# Substitutions in a minibinder against DNA repair protein RAD51 homolog 3

The target was DNA repair protein RAD51 homolog 3 from Curculionidae.

Target sequence: MKQSIPSLDLPKSKMLKLRNMGYTNVNELNSTLLNSLEIELKKPPVTKTSLELLEEEILNGCILTFNTDLDQILKDEIMPRKIVELAGVPGSGKTQISFQLCITVQLPKALGGLEGEAIYISTNNNMAPHRIEEMSEKFIKQVKDVVPGLKLSADYILKHIYVIFCNNFTELKACIKYFANFLLDKKVKLIVIDSIATPLRELNQEDRTNSLQSLLSDLQSLSNLFNFAIIITNDFTTRIKGGQSYYTPSFGDSLFHRVNTRICLSKENSVHYAELVKSIMKPPTKVSFSVF

Starting binder sequence: SLLPFDGEEEEIVRELIEIAKELGIDSVEEFKAFLRLYARNARKSPDYGEEDKELVELYEALIDFIDNHPSVKTVKELEELVNKLA

Modelled complex:
């Protein structure tokens, strides 16, 4: 038996809608914002510039942002079967980096992508499709300066980002279980949960650790099977130790031990910083970067 | 039939129950979350049409049915109730 929701078991149109649960082509979310540029990607010539750095990262099969400073710390971190946490306060760049990765994952491996599609899960119902379009157009212009003759279309990019709205933790959990069916006919290489914090805070405190562990286990199992990278975004909370308060990513050691990479984002005096706090492959490092 | 679903709707409800079992959705709280997730995202789709509306209305009716039977805790118990009332 092929799928749990085949066309033979329900009226065909209803079956298509069930299979496409949560499918939202960003291009279809706002048709009045559509500017069609067809994507016709060519393998770039190897140079001794940012393309040489890009080539090194292809060997590891990771997703890059095309922000040179950020990519210093992201090289070899955002890859299939790995969970990467972006933690930071509002305005620190979590969503912008997540959108950028949804764009760049679509690139050929030679250009720092994984030749795949993205799923972006919003848990705060705050999705800005015009922002992704703006970022797509900016990205096309940026890559055109480095790889002359590259043909990209914002329409193509937007069509390959699936947007799903989850209102609470139970819906997020159901969404993840549904992916076992949804992913069968897709080439998804990135799943973003922006943010994990909101749905966890809605749970009773005694349930949070077990619920978080169960969710991350399900995500890891799917990732092992379907070979995609995972981004989760998180906020900060105040903790008290020895009479001192400090900011730390929410949900303590239970989350920290489950992610492969933790990146803490901040903004000071209008400058954005990214700090690699946990990595198997790299020492702790802090860089400044420009938003996308 | 004591169900609030006609014959076509009942067939869809039974298929949803089978899908839930295949996806490992065991509790009615998870099942309701699955139904709500689908309805929310269907309404946000630019392709939302009359067939989608009918399906969303069925999902909402199924959620209400479950809510009216609070002793039912699992998808298996829900299936048993549907069989009993059919």
């Amino acid at each position: 038996m092929k799928q749990s929701i085949p066309s033979l078991d329900l009226p065909k149109s209803k079956m298509l809608k069930l299979r496409n649960m949560g499918y939202t082509n960003v291009n279809e979310l706002n048709s009045t914002l559509l500017n069609s540029l067809e994507i016709e990607l060519k393998k770039p010539p190897v140079t001794k510039t940012s393309l040489e750095l890009l080539e090194e990262e292809i060997l590891n099969g990771c997703i890059l942002t095309f922000n040179t400073d950020l990519d210093q710390i992201l090289k070899d971190e955002i890859m299939p079967r790995k969970i990467v946490e972006l933690a930071g306060v509002p305005g620190s760049g979590k969503t912008q980096i997540s959108f950028q990765l949804c764009i760049t994952v679509q690139l050929p491996k030679a250009l720092g992508g994984l030749e795949g599609e993205a799923i972006y899960i919003s848990t705060n119902n705050n999705m800005a499709p015009h922002r992704i379009e703006e970022m797509s157009e900016k990205f096309i212009k940026q890559v055109k300066d480095v790889v002359p003759g590259l043909k990209l279309s914002a329409d193509y990019i937007l069509k390959h980002i699936y947007v799903i709205f989850c209102n609470n933790f139970t819906e997020l959990k159901a969404c993840i279980k549904y992916f076992a069916n949804f992913l069968l006919d897709k080439k998804v290489k990135l799943i973003v949960i922006d943010s994990i914090a909101t749905p966890l805070r809605e749970l009773n405190q005694e349930d949070r650790t077990n619920s978080l562990q169960s969710l991350l286990s399900d995500l890891q199992s799917l990732s092992n099977l379907f070979n995609f990278a995972i981004i989760i975004t998180n906020d900060f909370t105040t903790r008290i130790k020895g009479g001192q308060s400090y900011y730390t990513p929410s949900f303590g050691d239970s989350l920290f031990h489950r992610v492969n990479t933790r990146i803490c984002l901040s903004k000071e005096n209008s400058v954005h910083y990214a700090e690699l706090v946990k990595s198997i492959m790299k020492p702790p490092t802090k860089v400044s970067f420009s938003v996308f | 039939s004591l169900l609030p679903f006609d014959g076509e709707e009942e067939e869809i409800v039974r298929e949803l129950i089978e899908i839930a079992k295949e996806l490992g959705i065991d509790s009615v709280e998870e099942f309701k979350a699955f139904l709500r997730l689908y309805a929310r995202n269907a309404r946000k789709s630019p392709d939302y049409g009359e067939e989608d509306k009918e399906l969303v209305e069925l999902y909402e009716a199924l959620i209400d049915f479950i809510d009216n039977h609070p002793s039912v805790k699992t998808v298996k118990e829900l299936e048993e109730l549907v069989n009993k009332l059919a």

Every structure and outcome came from computational prediction, without any laboratory measurement.

## 1. F34→Q

Predicted binding was examined for the F34→Q variant, and the result was a large loss relative to the starting design, which remained the current lead. In binder helix 2, F34 had rested against target M21 and Y178. The variant could not be placed reliably, plausibly because a polar amide was a poor partner for these largely hydrophobic side chains.

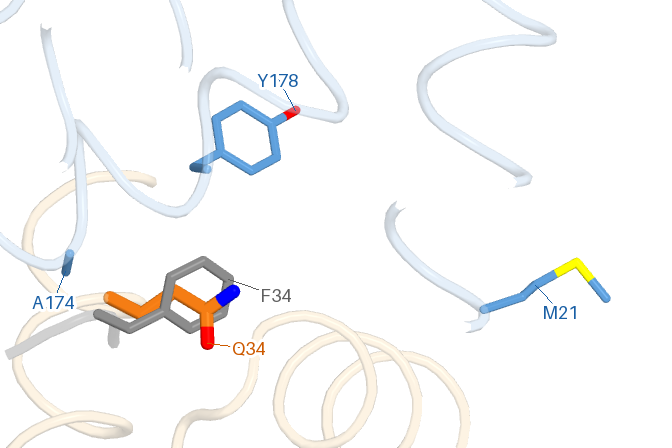
F34→Q near target M21, A174 and Y178, with the old side chain in gray, the new one in orange and target residues in blue. In every panel, a dashed line is a polar contact in that particular model; only those that persist from model to model count as bonds in the text.

## 2. A33→G and R40→K

With A33→G and R40→K, predicted affinity fell sharply, and the pair was dropped. In binder helix 2, A33 had lain against target T170 and E171, while R40 had contacted target F165 and N167 and formed a salt bridge with E171. No dependable complex was modelled. Glycine may have loosened the helix, and lysine lacks arginine's broad guanidinium group, but their effects were not separated.

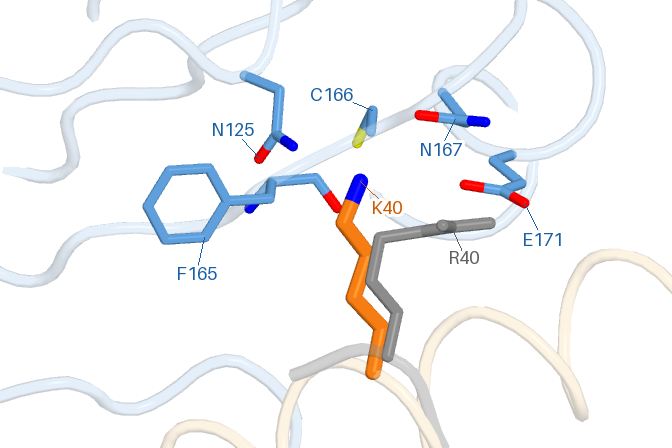
R40→K, overlaid on the earlier pose, with target F165, N167 and E171.

## 3. E22→I and I25→L

The variant carrying E22→I and I25→L was predicted to engage the target about as strongly as the current lead, which was retained. E22, in binder helix 1, had lacked a stable partner, and I22 only grazed target V26. In the following binder loop, L25 leaned more fully on target K177 than I25 had. The binder also shifted, with no evident net benefit.

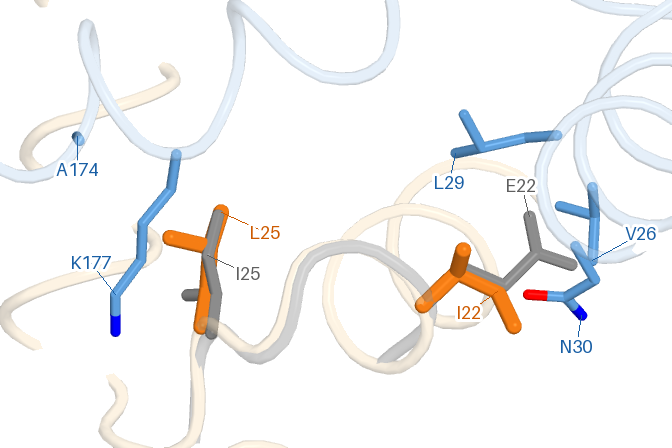
E22→I and I25→L, with the old binder overlaid on the new pose, near target V26, A174 and K177.

## 4. L23→T

For L23→T, the modelled result was a large gain in binding, and this variant became the current lead. In binder helix 1, L23 had contacted target Y178; T23 kept that contact and added target A180 and N181 as the binder repositioned. Binder I19 now met target Y178 and N181, and binder E22 formed a backbone hydrogen bond to target N20, although binder R40 lost its packing against target F165. The smaller side chain may have let helix 1 settle closer to the target.

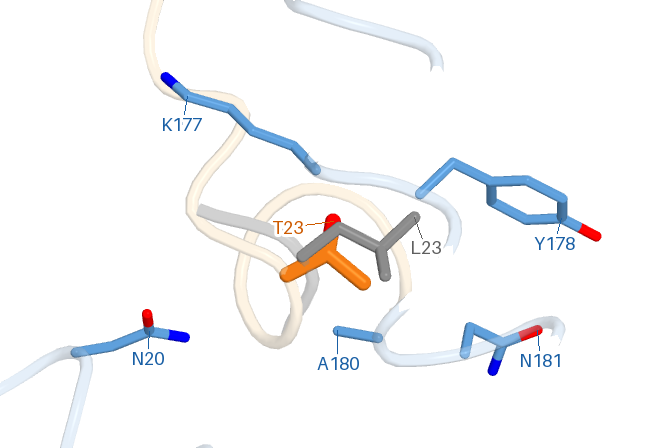
L23→T, with the old binder overlaid on the new pose, near target Y178, A180 and N181.

## 5. T23→K and L37→W

With T23→K and L37→W, computed affinity dropped steeply, and neither substitution was kept. Binder T23 had fitted against target Y178, A180 and N181, and L37, in binder helix 2, against target C166 and C175. The prediction gave no convincing arrangement for the variant. Both replacements were larger, so either could have crowded its site.

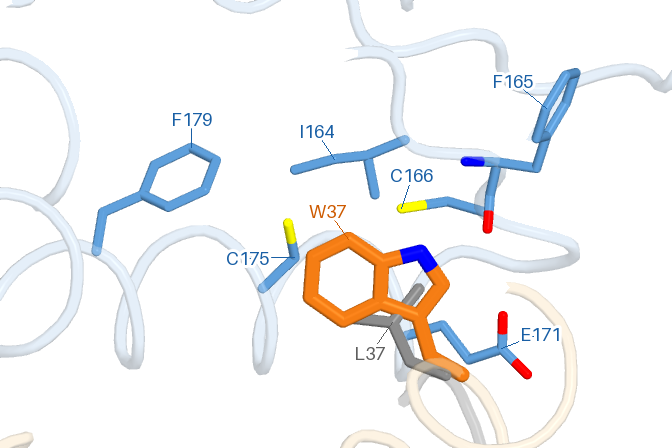
L37→W, overlaid on the earlier pose, with target C166, E171 and C175.

## 6. R40→I

The R40→I variant was predicted to engage the target far less strongly than the current lead and was discarded. Binder R40 had hydrogen-bonded to the backbone of target F165, lain against N167 and paired with the carboxylate of E171. The variant's placement was uncertain, but isoleucine can supply neither a charge nor a side-chain hydrogen bond, which probably accounted for the loss.

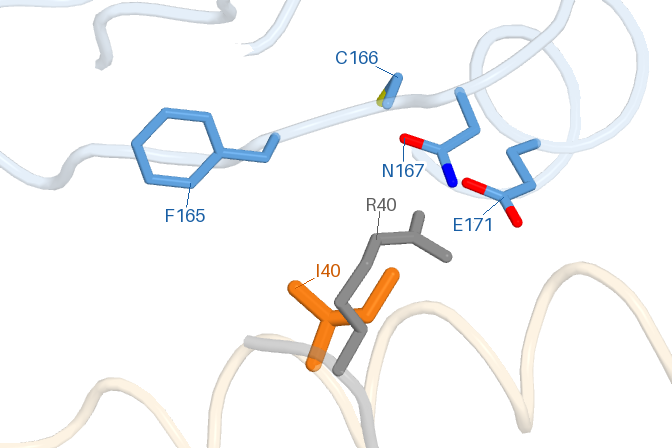
R40→I, overlaid on the earlier pose, with target F165, N167 and E171.

## 7. F34→K

Modelled binding of the F34→K variant showed a large loss relative to the current lead, so F34 stayed. The binder's phenyl ring had rested on target Y178, and no reliable complex emerged with lysine. Together with the glutamine result, this suggested that the site tolerated polar groups poorly, whether charged or neutral.

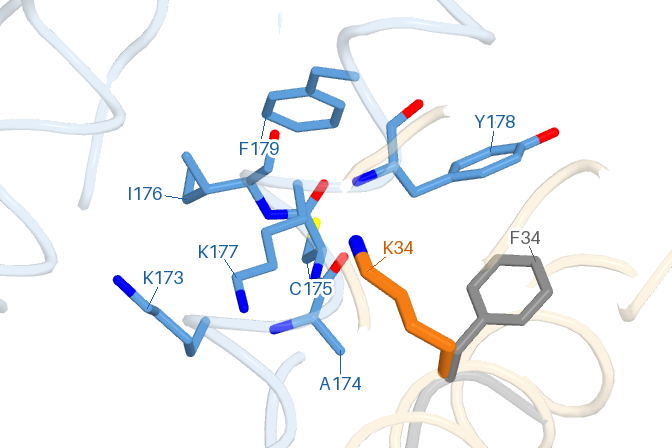
F34→K, overlaid on the earlier pose, with target A174, K177 and Y178.

## 8. L37→V

With L37→V, predicted affinity rose, and the substitution joined T23 in the current lead. Binder L37 had touched target C166 and C175, whereas V37 lay against target E171. A shorter hydrophobic side chain may have fitted more easily between binder helix 2 and the target, though the exchange of contacts did not by itself explain the gain.

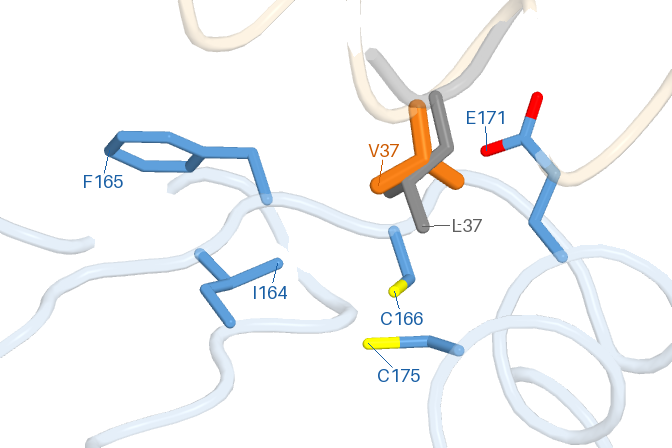
L37→V with target C166, E171 and C175.

## 9. G24→Q

The G24→Q variant was expected to engage the target about as strongly as the current lead and was not adopted. In the binder loop, both residues made a backbone hydrogen bond to target K177, and Q24 additionally reached target N20. The preserved bond needed no particular side chain, which may explain the tolerance.

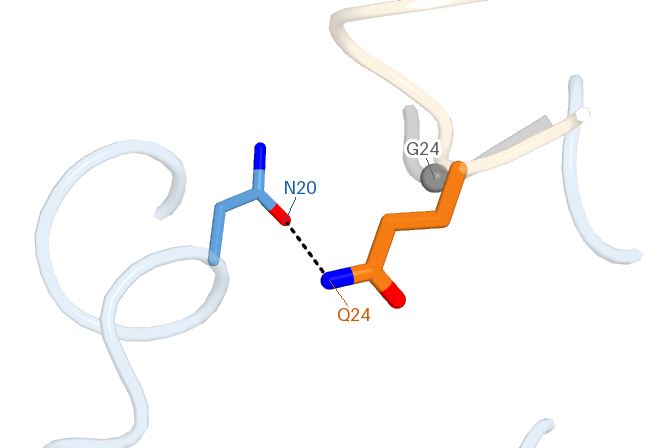
G24→Q with target N20.

## 10. F34→W and K44→W

Binding was computed for F34→W together with K44→W, and the result was a large loss, leaving the current lead unchanged. Binder W34 still contacted target Y178, as F34 had. Further along binder helix 2, K44 had lain against target F165, but W44 found no lasting partner, and binder N41 also lost its packing on F165. Either excess bulk at position 34 or weaker contact with that target strand could have been responsible.

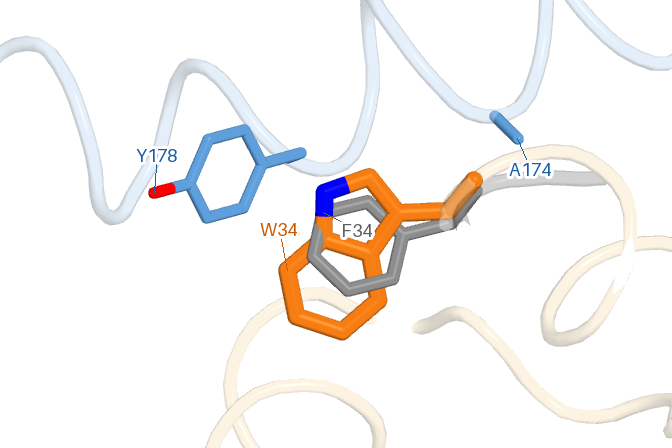
F34→W with target A174 and Y178.

## 11. K21→R

With K21→R, predicted affinity stayed about where it was, and K21 was retained. This lysine in binder helix 1 had only brushed target N20, and arginine made no persistent contact. Exchanging one positive side chain for another at the edge of the interface apparently mattered little.

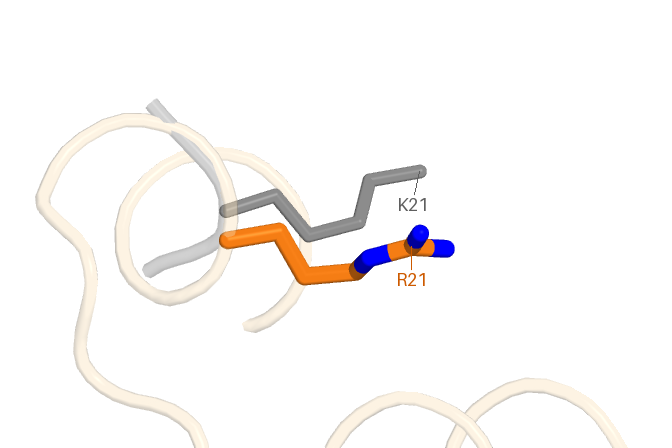
K21→R, with no target residue near enough to be drawn.

## 12. F34→L and Y38→F

The variant with F34→L and Y38→F was predicted to engage the target more strongly than the current lead, and both substitutions were carried forward. Binder L34 kept the contact with target Y178 and added A174. One turn along binder helix 2, Y38 had lacked a consistent partner, whereas F38 met target Y178. Packing against target F165 passed from binder N41 to R40. Leucine and the hydroxyl-free ring may have formed a better nonpolar surface around target Y178, but neither substitution was tried alone.

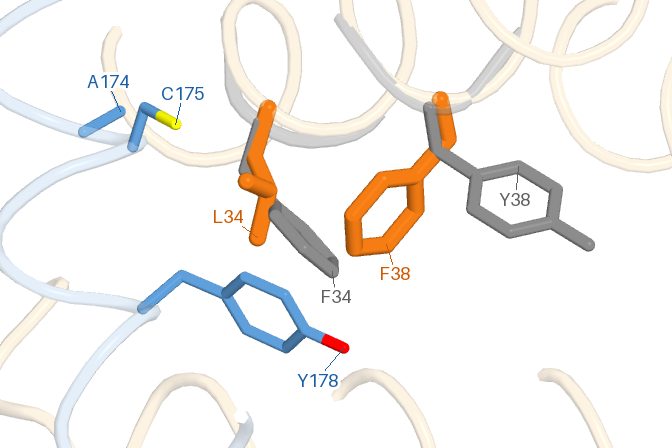
F34→L and Y38→F with target A174, C175 and Y178.

## 13. T23→M and A33→R

For T23→M combined with A33→R, modelled binding showed a large loss relative to the current lead, and the pair was rejected. Binder T23 had contacted target Y178 and N181, and binder A33 had sat against target T170 and E171. The variant had no well-defined position on the target. Longer side chains may have overfilled either site, even though arginine could in principle have paired with target E171.

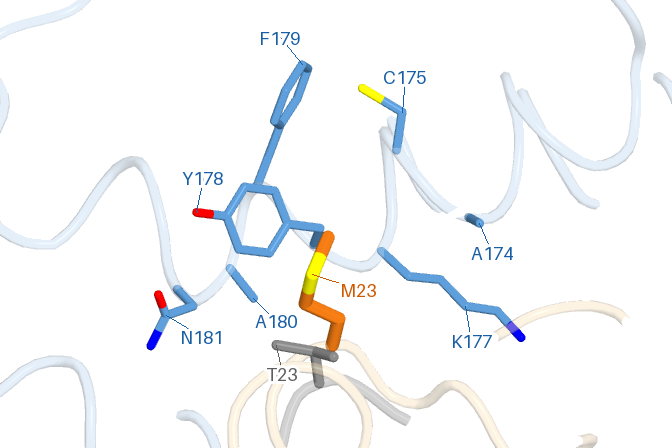
T23→M, overlaid on the earlier pose, with target Y178, A180 and N181.

## 14. I25→R

With I25→R, computed affinity fell far below that of the current lead, so I25 was kept. This binder loop residue had packed against target A174 and K177. R25 instead hydrogen-bonded to the backbone of A174, and binder G24 lost its backbone bond to K177. The new bond apparently did not compensate, and a positive charge near the target lysine may have added to the cost.

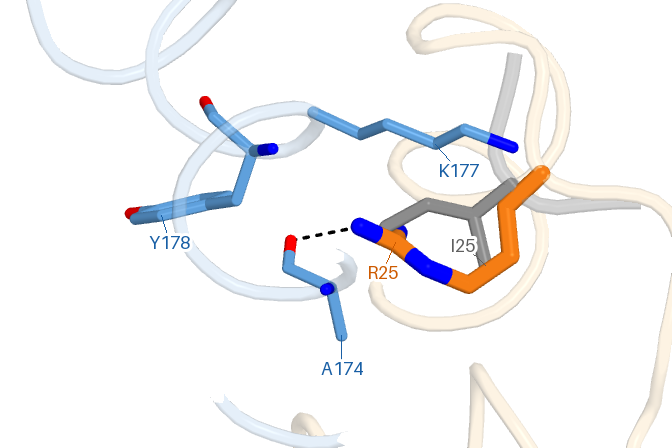
I25→R with target A174, K177 and Y178.

## Final design and target preferences

The highest-ranked design came from trial 12 and carried L23→T, F34→L, L37→V and Y38→F. Its interface was modelled with confidence, and its predicted binding was far stronger than that of the starting design.

Final binder sequence: SLLPFDGEEEEIVRELIEIAKETGIDSVEEFKALLRVFARNARKSPDYGEEDKELVELYEALIDFIDNHPSVKTVKELEELVNKLA

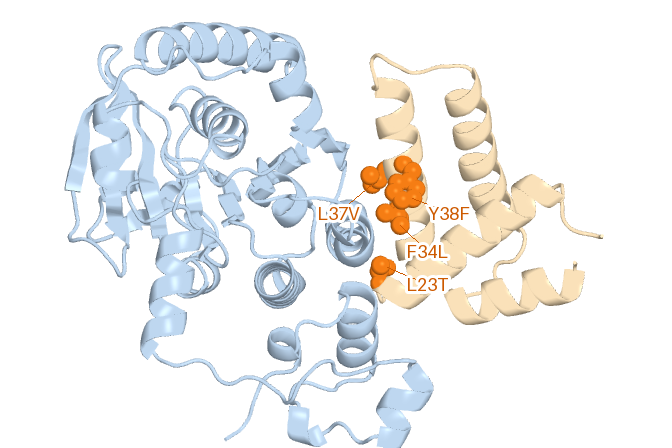
The final complex, with the target in pale blue, the binder in pale orange and side chains that differ from the start as orange spheres.

The predictions favored compact, mostly nonpolar packing along the target's helical surface from T170 to N181. Binder I19, T23, L34 and F38 gathered around target Y178, while binder A33 and V37 lay against target E171. Threonine was preferred to leucine at position 23, valine to leucine at 37, and L34 and F38 were favored as a pair. Target K177 was held by an aliphatic side chain at binder position 25, the backbone at 24 and a salt bridge from E30, which was never varied.

Around the target strand containing F165, the predictions favored arginine at binder position 40, where it linked the target backbone to E171. Binder N41 and K44 also contacted this strand, although their separate contributions were not established. The substitutions tried at binder positions 21, 22 and 24 made little difference.

The predictions argued against polar or charged residues at binder position 34, arginine at 25 and removal of the arginine at 40. Less certainly, because the substitutions came in pairs, they also disfavored long side chains at 23, glycine or arginine at 33, and tryptophan at 34, 37 or 44.